Side-chain changes in a minibinder against a stress-response A/B barrel protein

A phenylalanine on a β-strand, beside a helical surface bearing tryptophan, leucine and valine, marked the site studied on the target, a stress-response A/B barrel domain-containing protein from the PVC group. All structures and outcomes here were predicted by computation, and none was measured.

Target sequence: MNAKSTALAGLACLLTGCTTMRNSTTTEKPMIVHSVFFKLKHDKGSQAEAGFLAQAAELSGIPGVENFQTLKETSPKNNFDFGLSMEFADQAAYDGYNTHPDHVRFVQEVWLKEVVEFQEIDYVPIAD

Starting binder: ETYYEEMKRYFKQRLKQNPGNEEIREVVEAAILIFEMTLEETGDEEEALSAAMTAYFAMLKALN

This is the structural model for those sequences.
Amino acid sequence: MNAKSTALAGLACLLTGCTTMRNSTTTEKPMIVHSVFFKLKHDKGSQAEAGFLAQAAELSGIPGVENFQTLKETSPKNNFDFGLSMEFADQAAYDGYNTHPDHVRFVQEVWLKEVVEFQEIDYVPIAD
Amino acid sequence: ETYYEEMKRYFKQRLKQNPGNEEIREVVEAAILIFEMTLEETGDEEEALSAAMTAYFAMLKALN
């Protein structure tokens, strides 16, 4: 390749703000995956069960929550029935979620009354 | 079941997940105290629960 082509490619990278570069060697903090698994007091297939899951899904509207999922547990390896999964860009976003009035209200008004057993696990991706 | 009992059941599960973790135990104990103090001051169990759970999550943030 001639020097003219190389210089033009380098300039285009700088002009585009390097927004597409450095995917393989980022220094950014890992995304946090927040997972909770739970068993409800409600009968399986009941309207109350569906109502809980619908109220839990409203948590997806809290700022910083990404990729929110309501999940059904299908394995015979544990006693949980469902899970919630969501992601945060960093610890500050996660802390904002945990302390958010809508989250605290959901815990007080719904979670405490309806969840009989739960386990919470948070992860970050393991980088190369 | 009272709000106090609901809160205590929740904290029992939290402690079960974190056996031997003194920081989590201290946060839970502080939240329970806040519930009890707020209830004594206001006579309002719902307000006591709100104060306790708000403080609980704030204290968890401080551990991170």
């Amino acid at each position: 390749m001639n020097a003219k082509s190389t210089a033009l490619a380098g300039l285009a990278c700088l002009l585009t703000g390097c927004t597409t570069m450095r995917n393989s060697t980022t220094t950014e903090k890992p995304m946090i995956v927040h997972s909770v698994f739970f068993k409800l007091k409600h009968d399986k297939g009941s309207q109350a069960e569906a109502g809980f899951l619908a109220q839990a899904a409203e948590l997806s509207g809290i700022p910083g929550v990404e990729n929110f999922q309501t999940l059904k547990e299908t394995s015979p390896k544990n006693n949980f029935d469902f899970g919630l999964s969501m992601e945060f860009a960093d610890q500050a976003a996660y802390d904002g979620y945990n302390t958010h009035p809508d989250h605290v209200r959901f815990v007080q008004e719904v979670w405490l009354k309806e969840v009989v057993e739960f386990q919470e696990i948070d992860y970050v991706p393991i980088a190369d | 079941e009272t709000y106090y009992e609901e809160m205590k059941r929740y904290f029992k599960q939290r402690l079960k997940q974190n056996p031997g973790n003194e920081e989590i135990r201290e946060v839970v104990e502080a939240a329970i105290l806040i519930f009890e103090m707020t209830l004594e001051e206001t006579g309002d169990e719902e307000e006591a629960l709100s104060a306790a759970m708000t403080a609980y999550f704030a204290m968890l943030k401080a551990l991170n």

The 64-residue starting binder was the first template, the running best against which each mutant was compared. Its first helix lay along the target strand around Phe118, and its third along the target's helical surface. All changes were in the binder, and residues numbered above 64 belong to the target.

Gln17→Glu, in the first helix, was predicted to destabilize the complex greatly. The glutamine had hydrogen-bonded to the target backbone at Phe118 and Glu120, and the mutant could not be placed reliably. Glutamate cannot donate hydrogen bonds, and its charge may have been unwelcome beside this acidic strand.

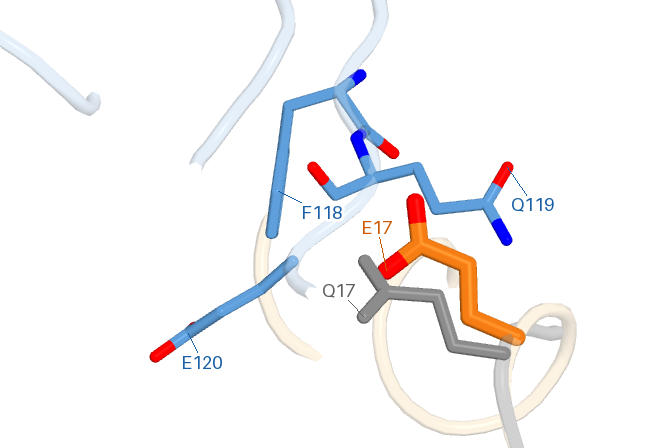
Gln17→Glu overlaid on the template pose, with the old side chain gray, the new one orange, and target Phe118, Gln119 and Glu120 blue. Here and below, any dashes link polar atoms that lie close in one sampled model; only those that persist from model to model count as bonds in the text.

Phe57→Arg, in the third helix, gave a far lower predicted affinity. The ring had rested against target Asn98, Thr99, His103, Val104 and Val107, whereas arginine yielded no dependable binding mode. A flexible, charged side chain probably suited this partly nonpolar patch poorly.

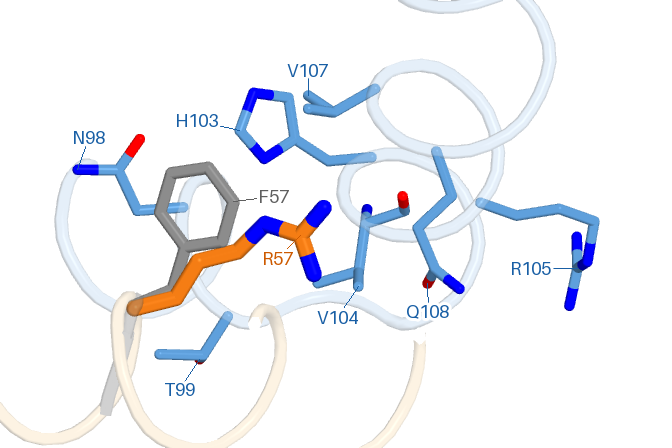
Phe57→Arg overlaid on the template pose, near target Asn98, Thr99, His103, Val104 and Val107.

Lys61→Glu, one turn further along, was computed to be unfavorable. Both side chains touched target Asp95 and Thr99, but glutamate put a negative charge near the aspartate, suggesting repulsion.

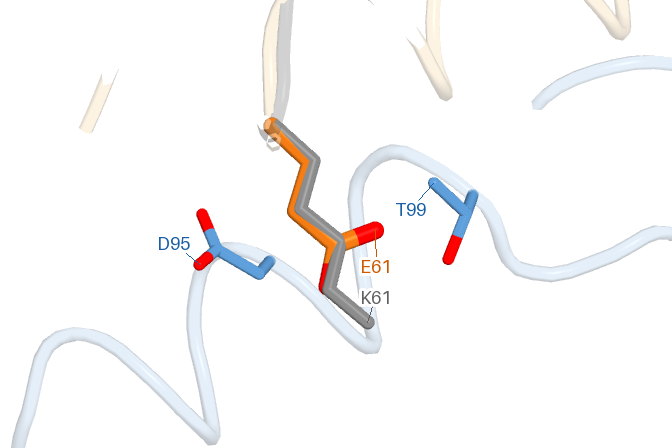
Lys61→Glu beside target Asp95 and Thr99.

With Tyr10→Gln, in the first helix, the modelled interaction became much weaker. Tyrosine had nestled against target Trp111, Leu112 and Phe118, and the mutant's position was uncertain. A smaller, polar amide presumably could not cover that hydrophobic cluster.

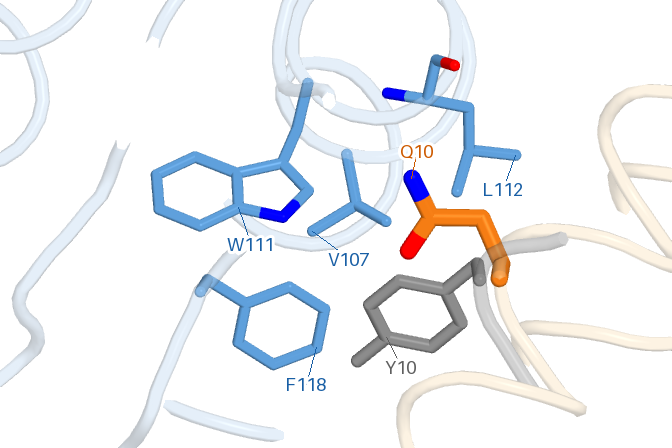
Tyr10→Gln superimposed on the template pose, with target Trp111, Leu112 and Phe118.

Tyr3→Lys with Gln17→Thr left predicted affinity about the same. Tyr3 had only grazed target Lys113; the new lysine brought a like charge near it, and binder Glu6 lost its salt bridge there. Thr17 touched target Gln119 without glutamine's backbone hydrogen bonds, while binder Tyr10 gained contact with target Val107. Those bonds thus appeared dispensable in this pairing, which was not kept.

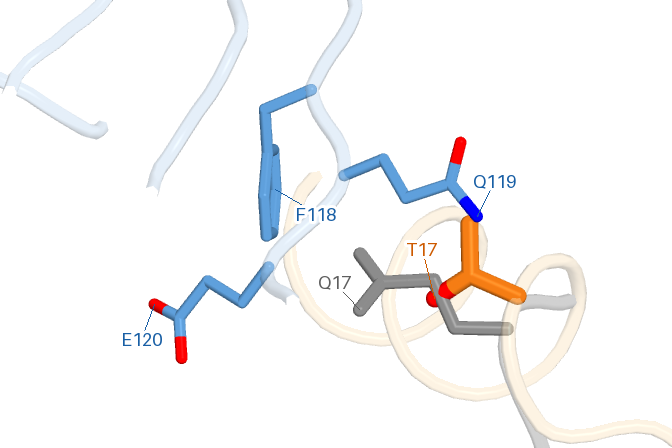
Gln17→Thr beside target Phe118, Gln119 and Glu120.

Glu6→Gln with Arg9→Phe, both in the first helix, was computed to be roughly neutral. Gln6 stayed against target Lys113 without the salt bridge. Phe9 traded a hydrogen bond to the target's Leu112 backbone for packing against Val116, and binder Gln17 no longer rested on Phe118. Gains and losses may have cancelled, and the template stood.

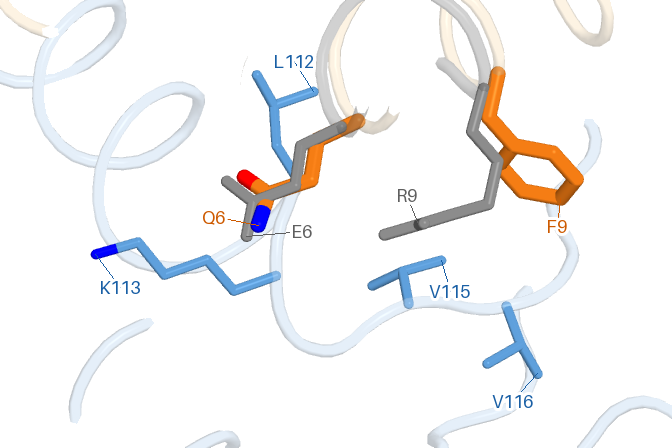
Glu6→Gln and Arg9→Phe with target Leu112, Lys113, Val115 and Val116.

The Tyr10→Arg mutant was expected to be a much weaker binder. No reliable arrangement replaced the ring's contacts with target Trp111, Leu112 and Phe118. As with glutamine, a strongly polar group seemed a poor match for that cluster.

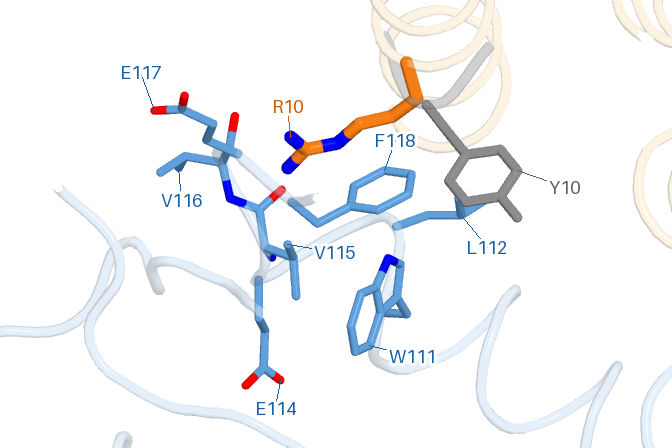
Tyr10→Arg overlaid on the template pose, near target Trp111, Leu112 and Phe118.

Arg14→Glu with Lys61→Leu was computed to be strongly unfavorable. Arg14, in the first helix, had lain on target Phe118 and formed a salt bridge with Glu120; glutamate lost both and set like charges together. Leu61 still touched target Asp95 and Thr99. Repulsion was a plausible cause, although neither change was tested alone.

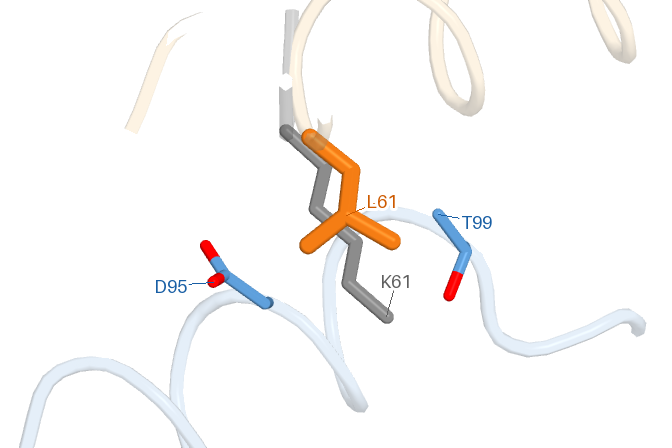
Lys61→Leu beside target Asp95 and Thr99.

Asn64→His, at the binder's C-terminus, made little difference to the modelled interaction. Histidine preserved the contact with target Gln91 and the hydrogen bond to Asp95, and added a hydrogen bond to Gln91, while binder Met53 reached target Leu112. The extra contacts brought no evident benefit, and the change was not retained.

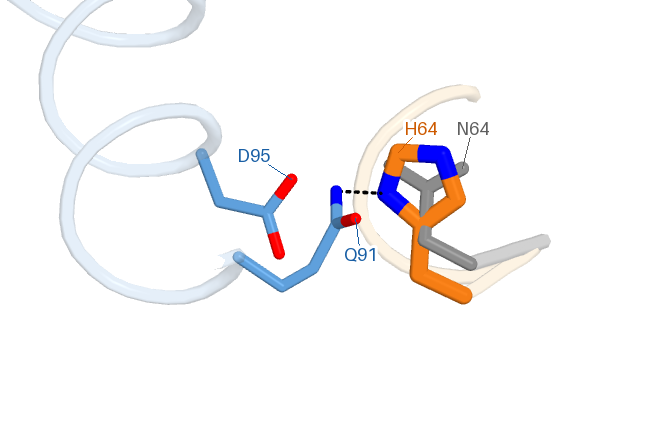
Asn64→His with target Gln91 and Asp95.

Phe57→Leu was predicted to destabilize the complex severely. The ring's contacts from target Asn98 to Val107 gave way to an uncertain placement. Hydrophobicity alone was apparently insufficient, perhaps because leucine lacks a broad, flat face.

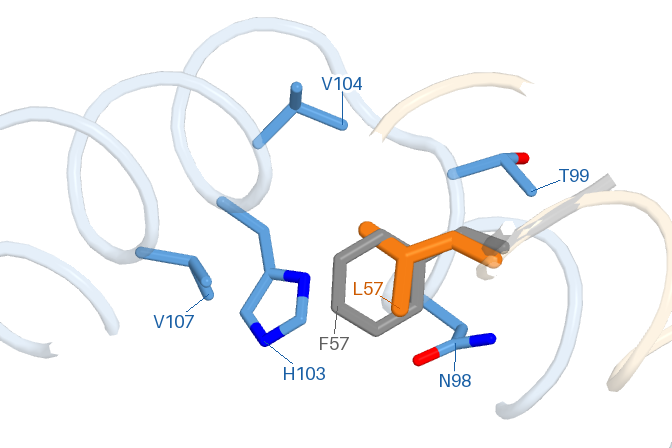
Phe57→Leu among target Asn98, Thr99, His103, Val104 and Val107.

Predicted affinity was far lower for Gln17→Lys with Asn64→Thr. The original amides had hydrogen-bonded to the target's strand backbone and Asp95, respectively, and the mutant had no well-defined pose. Charge at position 17 may again have hurt, but its effect could not be separated from that of Thr64.

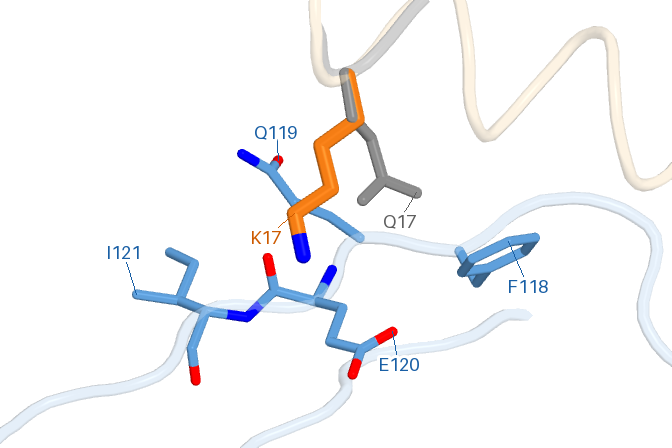
Gln17→Lys superimposed on the template pose, with target Phe118 through Ile121.

Glu6→Trp with Lys61→Tyr made the modelled interaction much weaker. Glu6 had paired with target Lys113, and Lys61 had touched Asp95 and Thr99. The bulky rings may have fitted these polar margins badly, but without a trustworthy structure the cause remained open.

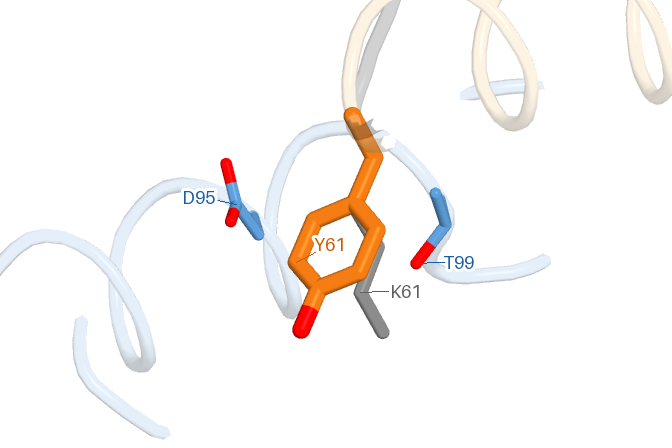
Lys61→Tyr overlaid on the template pose, beside target Asp95 and Thr99.

Arg14→His with Phe57→Gly was computed to be highly unfavorable. The replaced residues had engaged the target's strand and helical patch, respectively, and no convincing complex emerged. Glycine removes the ring and tends to loosen helices, though His14 may also have contributed.

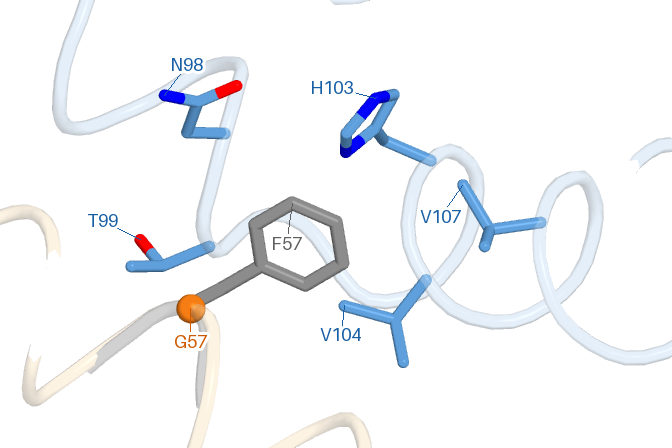
Phe57→Gly overlaid on the template pose, with target Asn98, Thr99, His103, Val104 and Val107.

Phe57→His was expected to give a far weaker binder. Although aromatic, histidine did not reproduce phenylalanine's seating against target His103, Val104 and Val107 with any certainty. Its ring was probably too small or too polar.

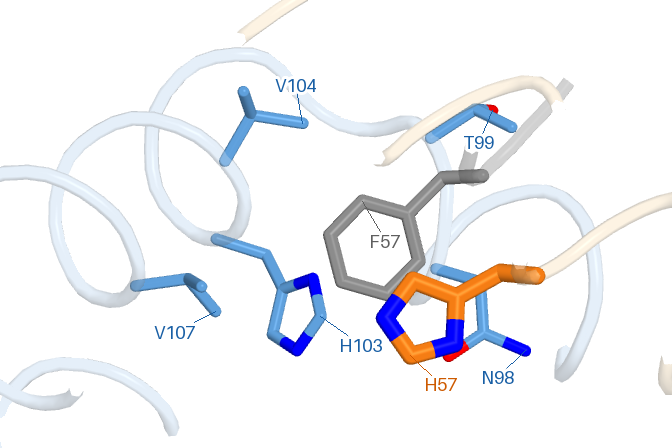
Phe57→His among target Asn98, Thr99, His103, Val104 and Val107.

Tyr10→Trp with Gln17→Tyr lowered predicted affinity sharply. Trp10 kept target Leu112 and Phe118 but exchanged Trp111 for Val107. Tyr17 still lay on the strand, hydrogen-bonding to target Glu117 instead of the backbone. Binder Arg9 gained a hydrogen bond to the Val115 backbone, and binder Lys16 a salt bridge with Glu117. The contacts did not readily explain the loss, though the larger rings may have disturbed the fit.

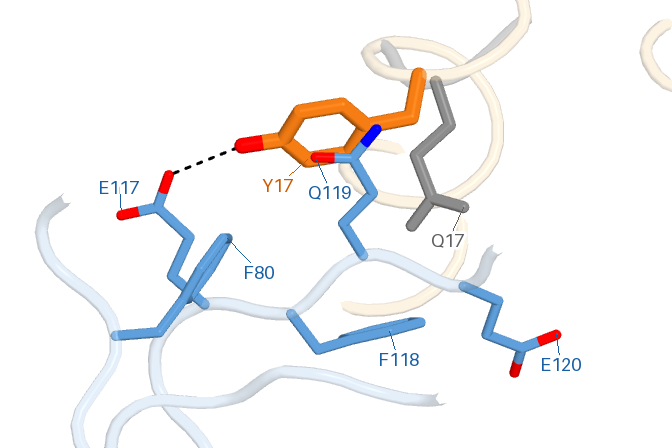
Gln17→Tyr with target Phe80 and Glu117 through Glu120.

Tyr3→Leu with Glu6→Gln was predicted to stabilize the complex. Leu3 made no lasting target contact where tyrosine had brushed Lys113. Gln6 gave up the salt bridge but lay against both target Leu112 and Lys113. Because Glu6→Gln had been neutral alongside Arg9→Phe and was never tested alone, neither change could be credited individually. This mutant became the template.

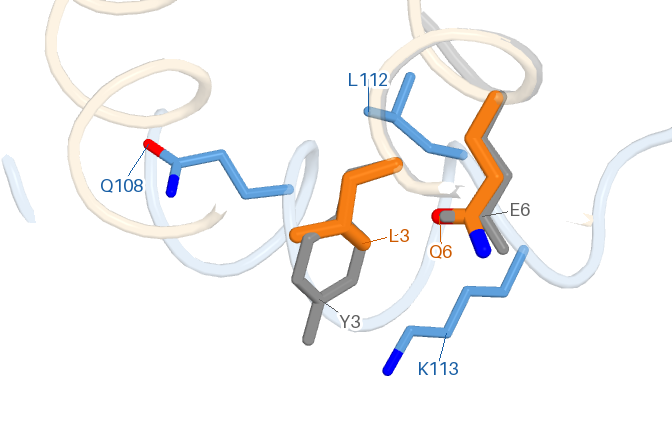
Tyr3→Leu and Glu6→Gln with target Gln108, Leu112 and Lys113.

With Arg14→Ile, predicted affinity was higher than for that template. Isoleucine lost the salt bridge to target Glu120 but stayed against Phe118, and binder Gln13 gained a hydrogen bond to the Phe118 backbone. A compact hydrophobic side chain may have suited the ring and let the helix settle against the strand. The change was carried forward.

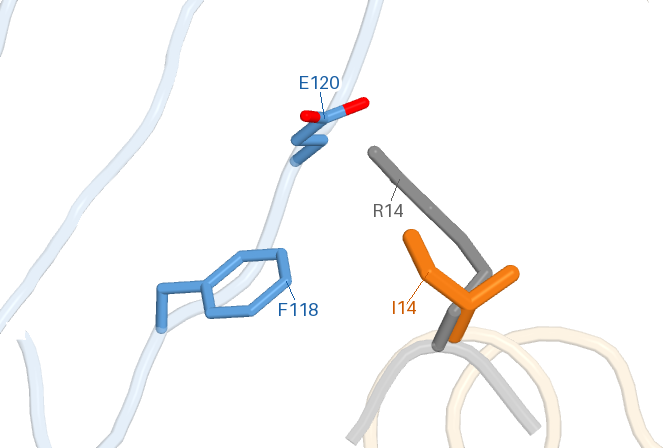
Arg14→Ile beside target Phe118 and Glu120.

Glu41→Ile, in the second helix, was computed to be essentially neutral. Neither side chain engaged the target consistently, which probably explained the result, and the template was unchanged.

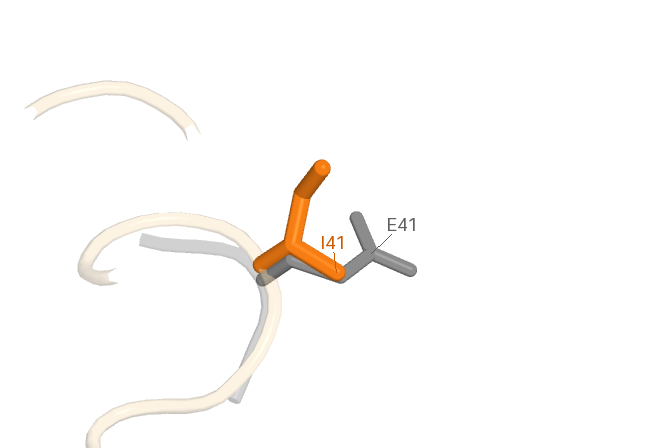
Glu41→Ile, with no target residue near enough to draw.

Leu49→Glu with Phe57→Ile, both in the third helix, greatly weakened the modelled interaction. Glu49 kept contact with target Leu112 but lost Gln108, and Ile57 only skimmed Asn98, Thr99 and Val104. Binder Gln13 lost a hydrogen bond to the Val116 backbone, while binder Lys61 and Asn64 lost their packing against Thr99 and Gln91, respectively. The result resembled the other Phe57 replacements, although the new charge may have shared responsibility.

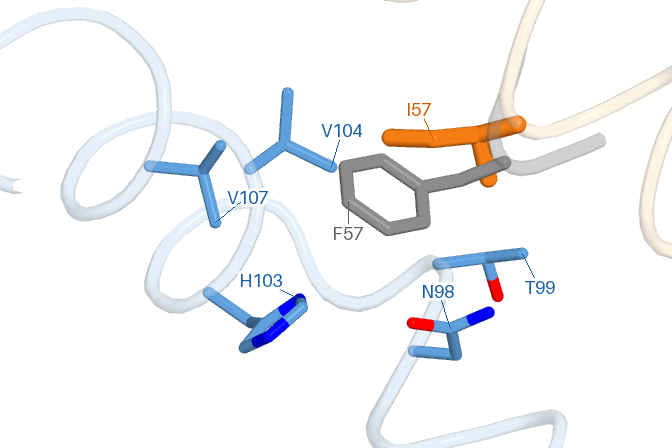
Phe57→Ile among target Asn98, Thr99, His103, Val104 and Val107.

The best design overall carried Tyr3→Leu, Glu6→Gln and Arg14→Ile. It was expected to be a stronger binder than the starting design, and its interface was modelled with confidence.

Final binder: ETLYEQMKRYFKQILKQNPGNEEIREVVEAAILIFEMTLEETGDEEEALSAAMTAYFAMLKALN

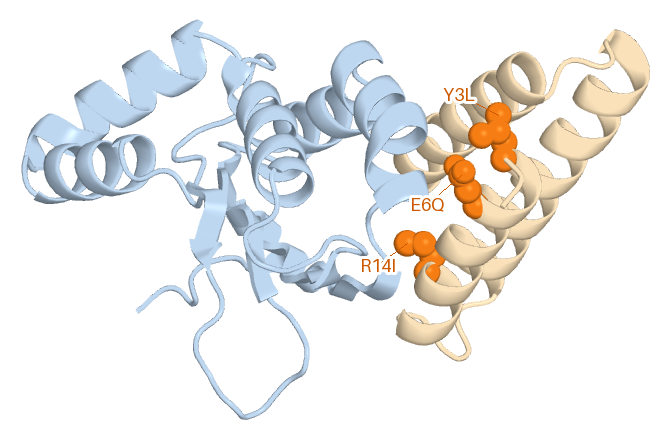
The final complex, with the target pale blue, the binder pale orange and the side chains that differ from the start as orange spheres.

Against this target, the predictions favored aromatic anchors at binder positions 57 and 10: phenylalanine on the helical patch around target Val104, and tyrosine against Trp111, Leu112 and Phe118. Along the target strand, they favored a compact hydrophobic residue at 14 and neutral backbone hydrogen-bonding partners at 13 and 17, although threonine at 17 was tolerated in one pairing. Leu3 and Gln6 were favored together, and the starting salt bridges to target Lys113 and Glu120 were dispensable. Binder Arg9, Leu49, Met53, Lys61 and Asn64 completed the interface. The predictions argued against replacing either anchor, putting charge at 17, or placing acidic side chains beside target Asp95 and, less certainly, Glu120.